# A minibinder at the strand edge of a DUF192 protein

The starting design is a mostly helical, 73-residue minibinder that lays a loop and a short strand against its target, a DUF192 domain-containing protein from Candidatus Giovannonibacteria. All structures and binding outcomes here are computed, with no experiment behind them.

Target sequence: MEAPLKTEEETKLIRIDGKKITVKIADTPEERERGLMGVTKVEGYDGMLFIFGADGDVSFWNKETPLDLDLVWIKDKQVLSVDFLPREPQSGLKILPSPGAIDMVLELPAGQAEEIGIMSGALVSLPPELELK

Starting binder: QKDRDFRRYLTKEDLEEVRRYAQELVERGYSEEEAEIMALLVVDYLRRGGEEEELEFLFSLSPEAAREYIESQ

Modelled complex:
Amino acid sequence: MEAPLKTEEETKLIRIDGKKITVKIADTPEERERGLMGVTKVEGYDGMLFIFGADGDVSFWNKETPLDLDLVWIKDKQVLSVDFLPREPQSGLKILPSPGAIDMVLELPAGQAEEIGIMSGALVSLPPELELK
Amino acid sequence: QKDRDFRRYLTKEDLEEVRRYAQELVERGYSEEEAEIMALLVVDYLRRGGEEEELEFLFSLSPEAAREYIESQ
């Protein structure tokens, strides 16, 4: 089992309804490939933010995902919904479809979206370097 | 290189391919559950640059064995 993902880049601070969330960014094909796959513990940051070049429908799956996750679906800097992605060793392979077109997804350890208070309709604030092209 | 390896997520187009492969696998004798698992693994394999020529070999394996083969690549 692989150790927590070593970052080659700094974490970034985003806000959802003003609440601070420290994320690693999955913006390249390689970064999007891994996400939190193989990660058994999230340390030094809160989660992983996937940024897509254009919005579209996607499905996330739990392949090689040893940690239960909250998936926060985001479009146009607004949270659409929060879904639960069970860990693969517990549930077997599962696929979770987005609730329509999205342009970002935030992966958090399960329960953290509720703890932070992330809800449908919440507004997402990004630092300028993360604005979608 | 092409941005075709999306291990974490699948597009709508990917899921249509999964459905198509799952149907073919059921016709080859896989249970519906095994066919869906195999179809997911096959689509992932192809998206990561896997060769279409290897599909007949992969279709001869159990889902567990196919997964082990794909992961060794």

Binder residues R7 through L10 run alongside the target's S59, F60 and W61, held by backbone hydrogen bonds. From the binder's helices, L15, L40 and D44 reach the same target strand, while R67 pairs with the target's E88. Each trial alters the best design so far, called the incumbent.

## The strand and its neighbors

Trial 1 makes the change L10R. The binder's L10 shares a backbone hydrogen bond with the target's S59 and rests against W61. Carrying L10R, the binder is predicted to bind worse than the incumbent. No reliable pose emerges, perhaps because a charged group is a poor substitute for leucine beside the tryptophan ring.

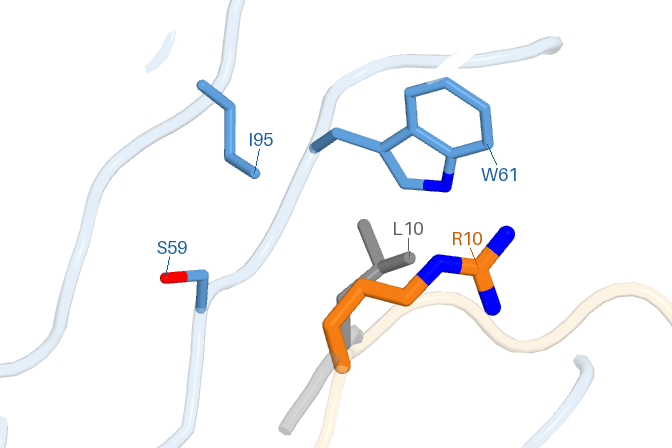
L10R near the target's S59, W61 and I95, with the old side chain gray, the new one orange and target residues blue. Throughout, dashed lines are the polar contacts of just the one model drawn; the text follows the consensus of the predictions, so the two can differ.

Trial 2 combines F6L, Y9R and L10Q. The binder's F6 has no steady partner, Y9 touches the target's R32, F52, V58 and F60, and L10 sits by S59 and W61. The predicted hold is looser, and the binder finds no convincing placement. Making both strand residues polar plausibly hurts, though no single change can be blamed.

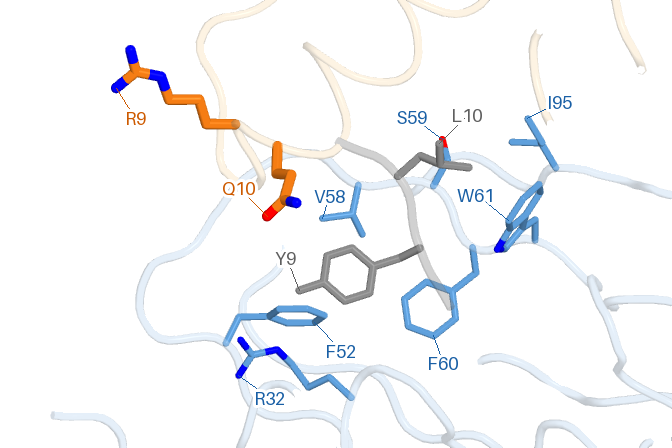
Y9R and L10Q, laid onto the earlier design's pose, with the target's R32, F52, V58, S59, F60, W61 and I95.

Trial 3 tries L15M in the binder's first helix, where leucine touches the target's S59. For L15M, predicted binding is higher, and this design becomes the incumbent. Methionine keeps S59 and also reaches the target's I95, so its longer, flexible chain probably extends the nonpolar contact. Elsewhere, binder R67 now leans on target K63.

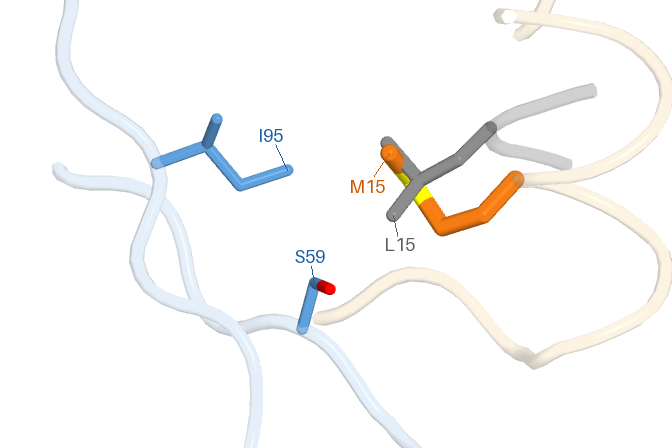
L15M with the target's S59 and I95.

Trial 4 is R7V. In the incumbent, this loop arginine holds the target's W61 through a backbone hydrogen bond. With valine, the binder is expected to bind worse. The bond survives and V7 touches the target's E33, while binder R67 leaves target K63. These contacts do not readily explain the decline.

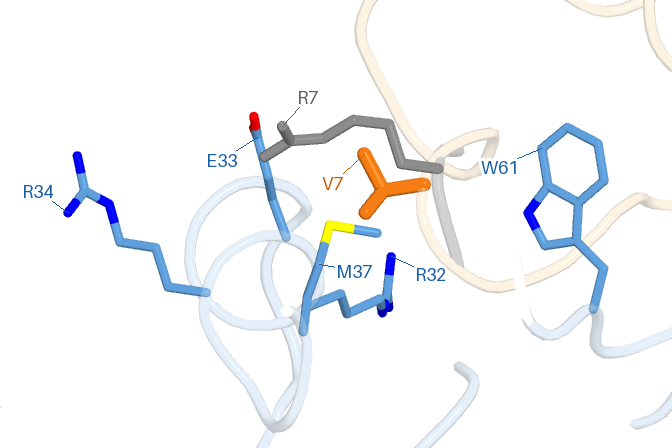
R7V among the target's R32, E33, R34, M37 and W61.

Trial 5, L10S, replaces the leucine that meets the target's S59 and W61. The modelled hold is far looser, with no dependable pose. Serine is small and polar, and probably cannot cover the tryptophan as leucine does.

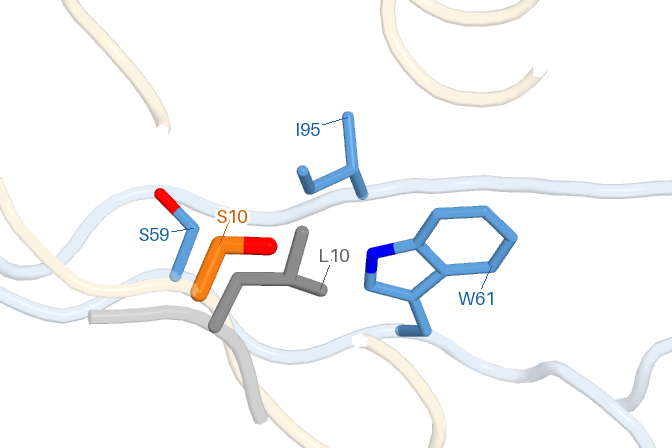
L10S beside the target's S59, W61 and I95.

Trial 6 makes L10A at that same leucine against the target's S59 and W61. Predicted binding is lower. Alanine keeps the backbone bond to S59 but no longer reaches W61. Binder R8 also loses the target's F50 and F60, although R8 and Y9 gain target E33 and R32, respectively. Backbone pairing alone seems insufficient, and side-chain bulk appears to matter.

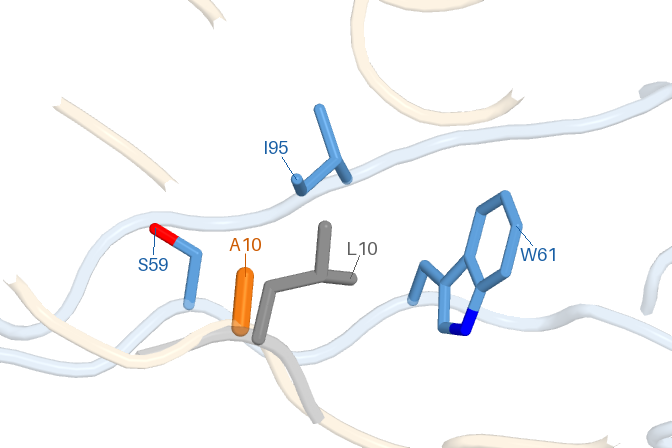
L10A beside the target's S59, W61 and I95.

## The loop and the aromatic patch

Trial 7 is R8I. The binder's R8 lies across the target's M37, F50 and F60, hydrogen bonds to the W61 backbone and T65, and forms a salt bridge with E107. Carrying R8I, the binder is predicted to bind worse. Isoleucine keeps the nonpolar contacts and pairs its backbone with E33 and W61, but the side-chain hydrogen bonds and salt bridge vanish. Arginine likely suits this site because it offers both a greasy stem and a charged tip.

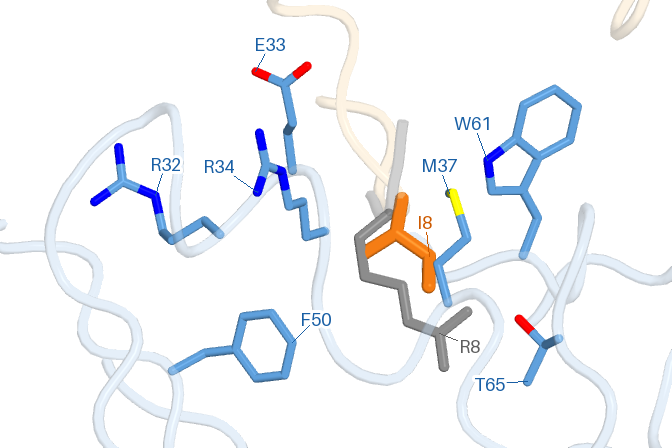
R8I with the target's R32, E33, R34, M37, F50, W61 and T65.

Trial 8, Y9F, removes the hydroxyl from a binder ring that sits against the target's F52, V58 and F60. The computed hold is neither tighter nor looser, so the incumbent stays. Phenylalanine touches the same residues, suggesting that the ring does the work.

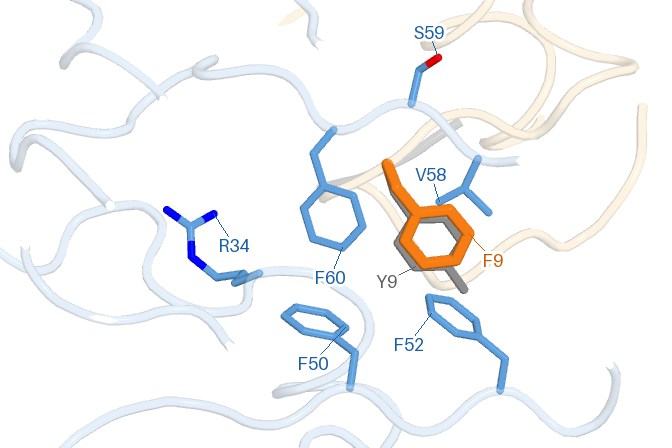
Y9F with the target's R34, F50, F52, V58, S59 and F60.

Trial 9 combines D3G, D5Q and L10N. Neither binder aspartate has a steady contact, while L10 meets the target's S59 and W61. Predicted binding is lower. G3 stays free, Q5 grazes the target's E33, and N10 keeps the S59 bond but loses W61. Binder D44 and R67 also part from target K63. The result fits a need for nonpolar bulk at position 10, without isolating it.

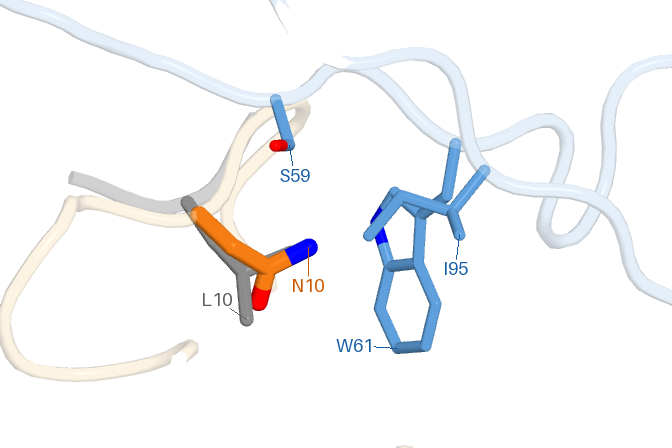
L10N near the target's S59, W61 and I95.

Trial 10 is R7S, at the arginine whose backbone bond goes to the target's W61. The binder is expected to bind about as well as the incumbent, which is retained. Serine preserves that bond, so the long, charged side chain looks dispensable. Binder R67 leaves target K63 here too, making that loss a poor explanation for the R7V result. Valine's branched shape may simply fit this loop less well.

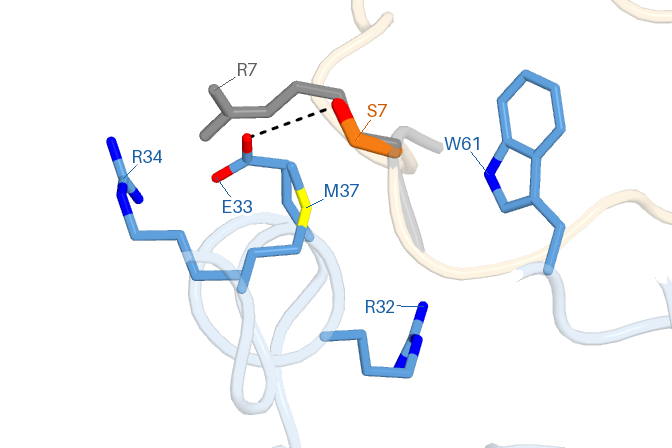
R7S among the target's R32, E33, R34, M37 and W61.

## The helices facing the target

Trial 11 brings together Q1W, L40I and L41Y. The binder's Q1 has no steady partner, L40 touches the target's W61, L93 and I95, and L41 touches L93. The predicted hold is looser. W1 finds no partner, Y41 keeps L93, and I40 keeps W61 and I95 but loses L93. Binder D44 drops its contacts with target W61 and K63, and R67 also leaves K63. The helix may sit less snugly, though the responsible change is unclear.

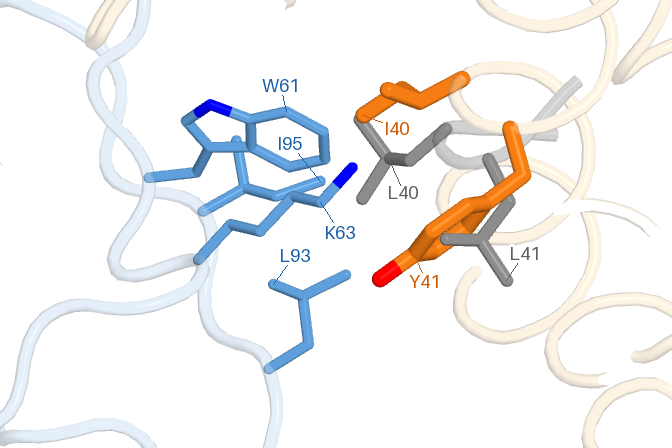
L40I and L41Y with the target's W61, K63, L93 and I95.

Trial 12 combines M15S, L40F and R67Y. The binder's M15 touches the target's S59 and I95, L40 meets W61, L93 and I95, and R67 rests on K63 while pairing with E88. Predicted binding is far lower, and no trustworthy pose appears. Lost nonpolar contact, crowding by phenylalanine or the missing charge could each contribute.

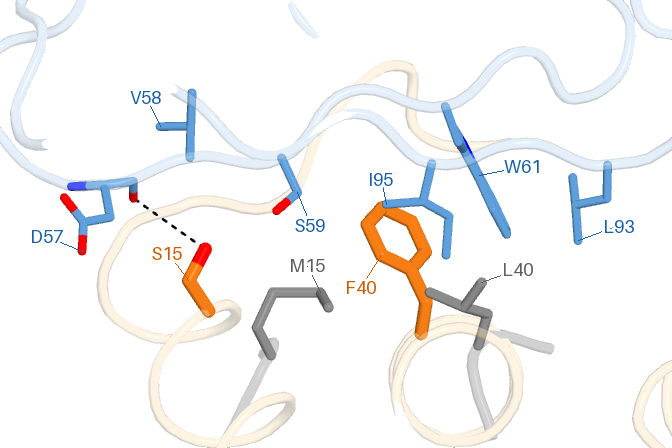
L40F and M15S with the target's D57, V58, S59, W61, L93 and I95.

Trial 13, R67D, reverses the charge of the arginine that touches the target's K63 and forms a salt bridge with E88. Carrying R67D, the binder is predicted to bind better, and it becomes the incumbent. D67 forms a salt bridge with K63, which binder D44 gives up. Binder R7 now pairs with target E64, though it also nears the positive R34 and K63, and R8 loses its backbone pairing with target W61. Complementing K63 from position 67 apparently outweighs these costs and having an acid near E88.

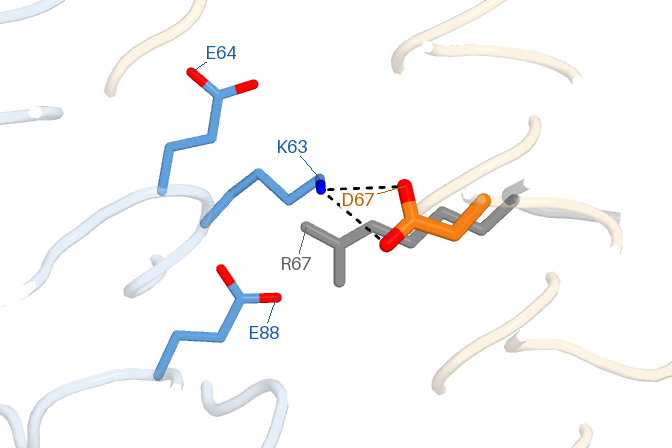
R67D with the target's K63, E64 and E88.

## Around the central tryptophan and the flanking loops

Trial 14 is F6A. In the incumbent, the binder's F6 leans on the target's R32. The modelled hold is essentially unchanged, and the incumbent stays. A6 touches the target's E33, while binder Y9 takes up contact with R32. The phenyl ring seems to add little in this arrangement.

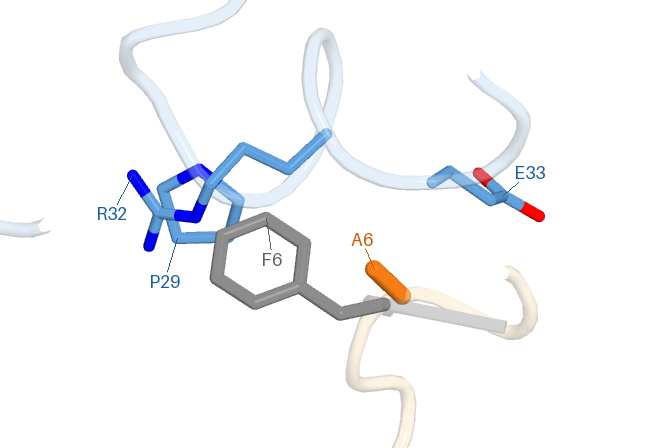
F6A near the target's P29, R32 and E33.

Trial 15 makes D44L, at a binder aspartate that touches the target's W61. Predicted binding is far lower. Leucine still touches W61, and binder M15 loses target I95, while R8 and Y9 gain contacts. These shifts do not account well for so large a drop. Aspartate had already lost its salt bridge to target K63, although its charge may still help in that neighborhood.

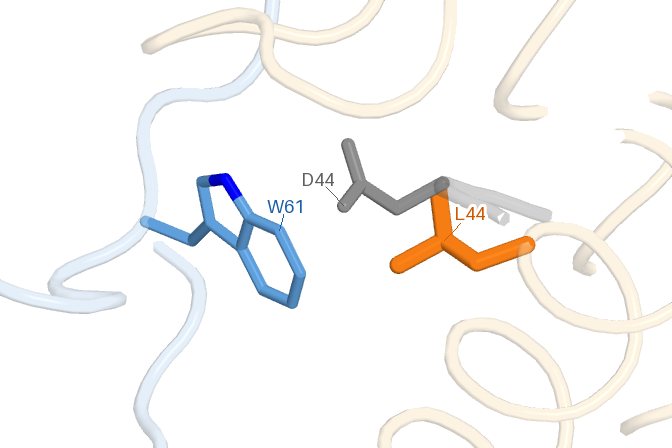
D44L beside the target's W61.

Trial 16 combines D5K, F6Y and L10F. The binder's D5 only brushes the target's E33, F6 leans on R32, and L10 meets S59 and W61. With these changes, the binder is predicted to bind better and takes over as incumbent. K5 lies against the target's R34. Y6 makes a backbone hydrogen bond to R34 and touches M37, W61, K63 and E64. F10 keeps S59 and W61 and adds I95. Binder R8 regains its backbone pairing with W61, and R7 moves away from the target's positive R34 and K63. Broader aromatic coverage of W61 is a plausible reason, but the credit belongs to the set.

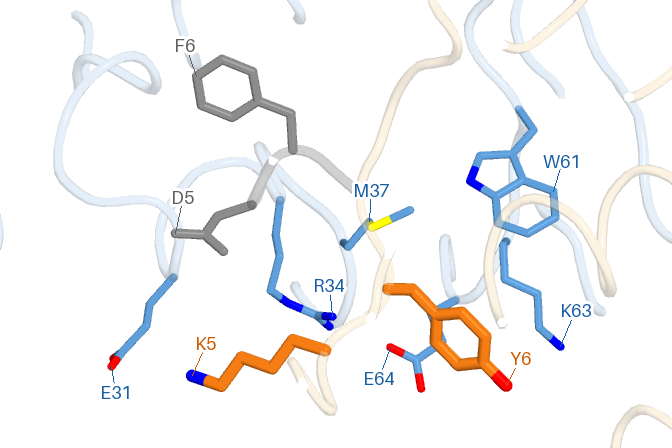
F6Y and D5K, with the old binder laid onto the new pose, near the target's E31, R34, M37, W61, K63 and E64.

Trial 17 tests R8I in this background. The binder's R8 pairs its backbone with the target's E33 and W61, touches R34, M37, F50 and F60, and bonds through its tip to the W61 backbone, T65 and E107. The predicted hold is looser. Isoleucine retains the backbone pairing and the M37, F50 and F60 contacts, but loses R34 and the tip's bonds. Binder Y6 and Y9 shed contacts too. As before, nonpolar contact alone seems unable to replace arginine.

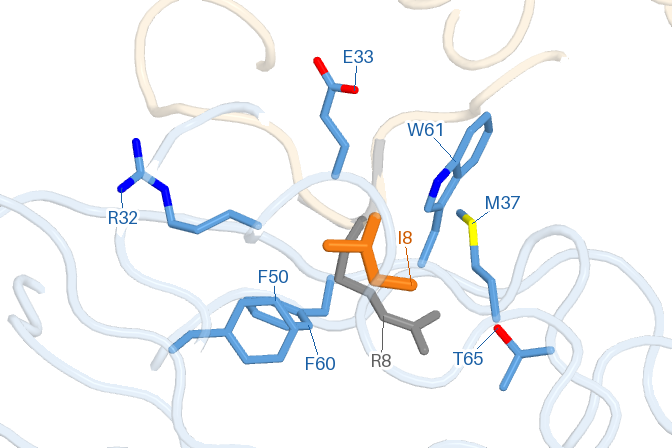
R8I with the target's R32, E33, M37, F50, F60, W61 and T65.

## The whole interface

The best design comes from trial 16 and carries D5K, F6Y, L10F, L15M and R67D. It is predicted to bind far better than the start, with a confidently modelled interface.

Final binder: QKDRKYRRYFTKEDMEEVRRYAQELVERGYSEEEAEIMALLVVDYLRRGGEEEELEFLFSLSPEAADEYIESQ

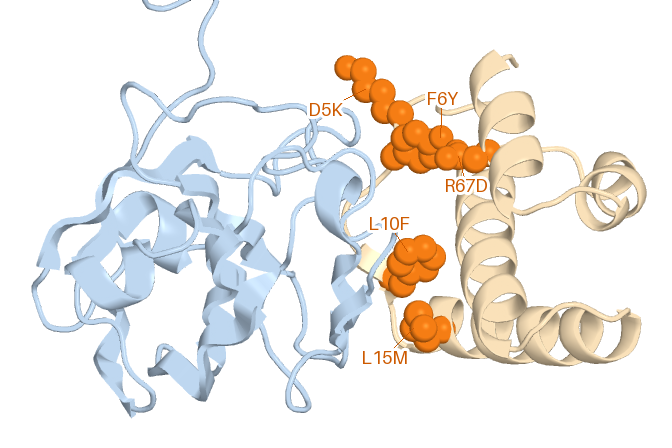
The final complex, with the target pale blue, the binder pale orange and side chains that differ from the start as orange spheres.

The predictions favor a binder that pairs its backbone with the target's strand at S59 and W61, then covers the nonpolar surface on both sides. Binder position 8 wants arginine, reaching past the target's M37, F50 and F60 to T65 and E107. Position 9 suits an aromatic ring, with or without a hydroxyl, against target F52, V58 and F60. Position 10 needs a large nonpolar side chain over target W61, and methionine at 15 extends the coverage to I95.

Around that core, the predictions favor aspartate at binder position 67, facing target K63, and keeping D44. Binder K5, Y6 and F10 are supported as a group, and L40 is best left alone, although it was changed only alongside other residues. Position 7 tolerates serine. The changes to avoid are small, polar or charged residues at 10, isoleucine at 8, valine at 7 and leucine at 44.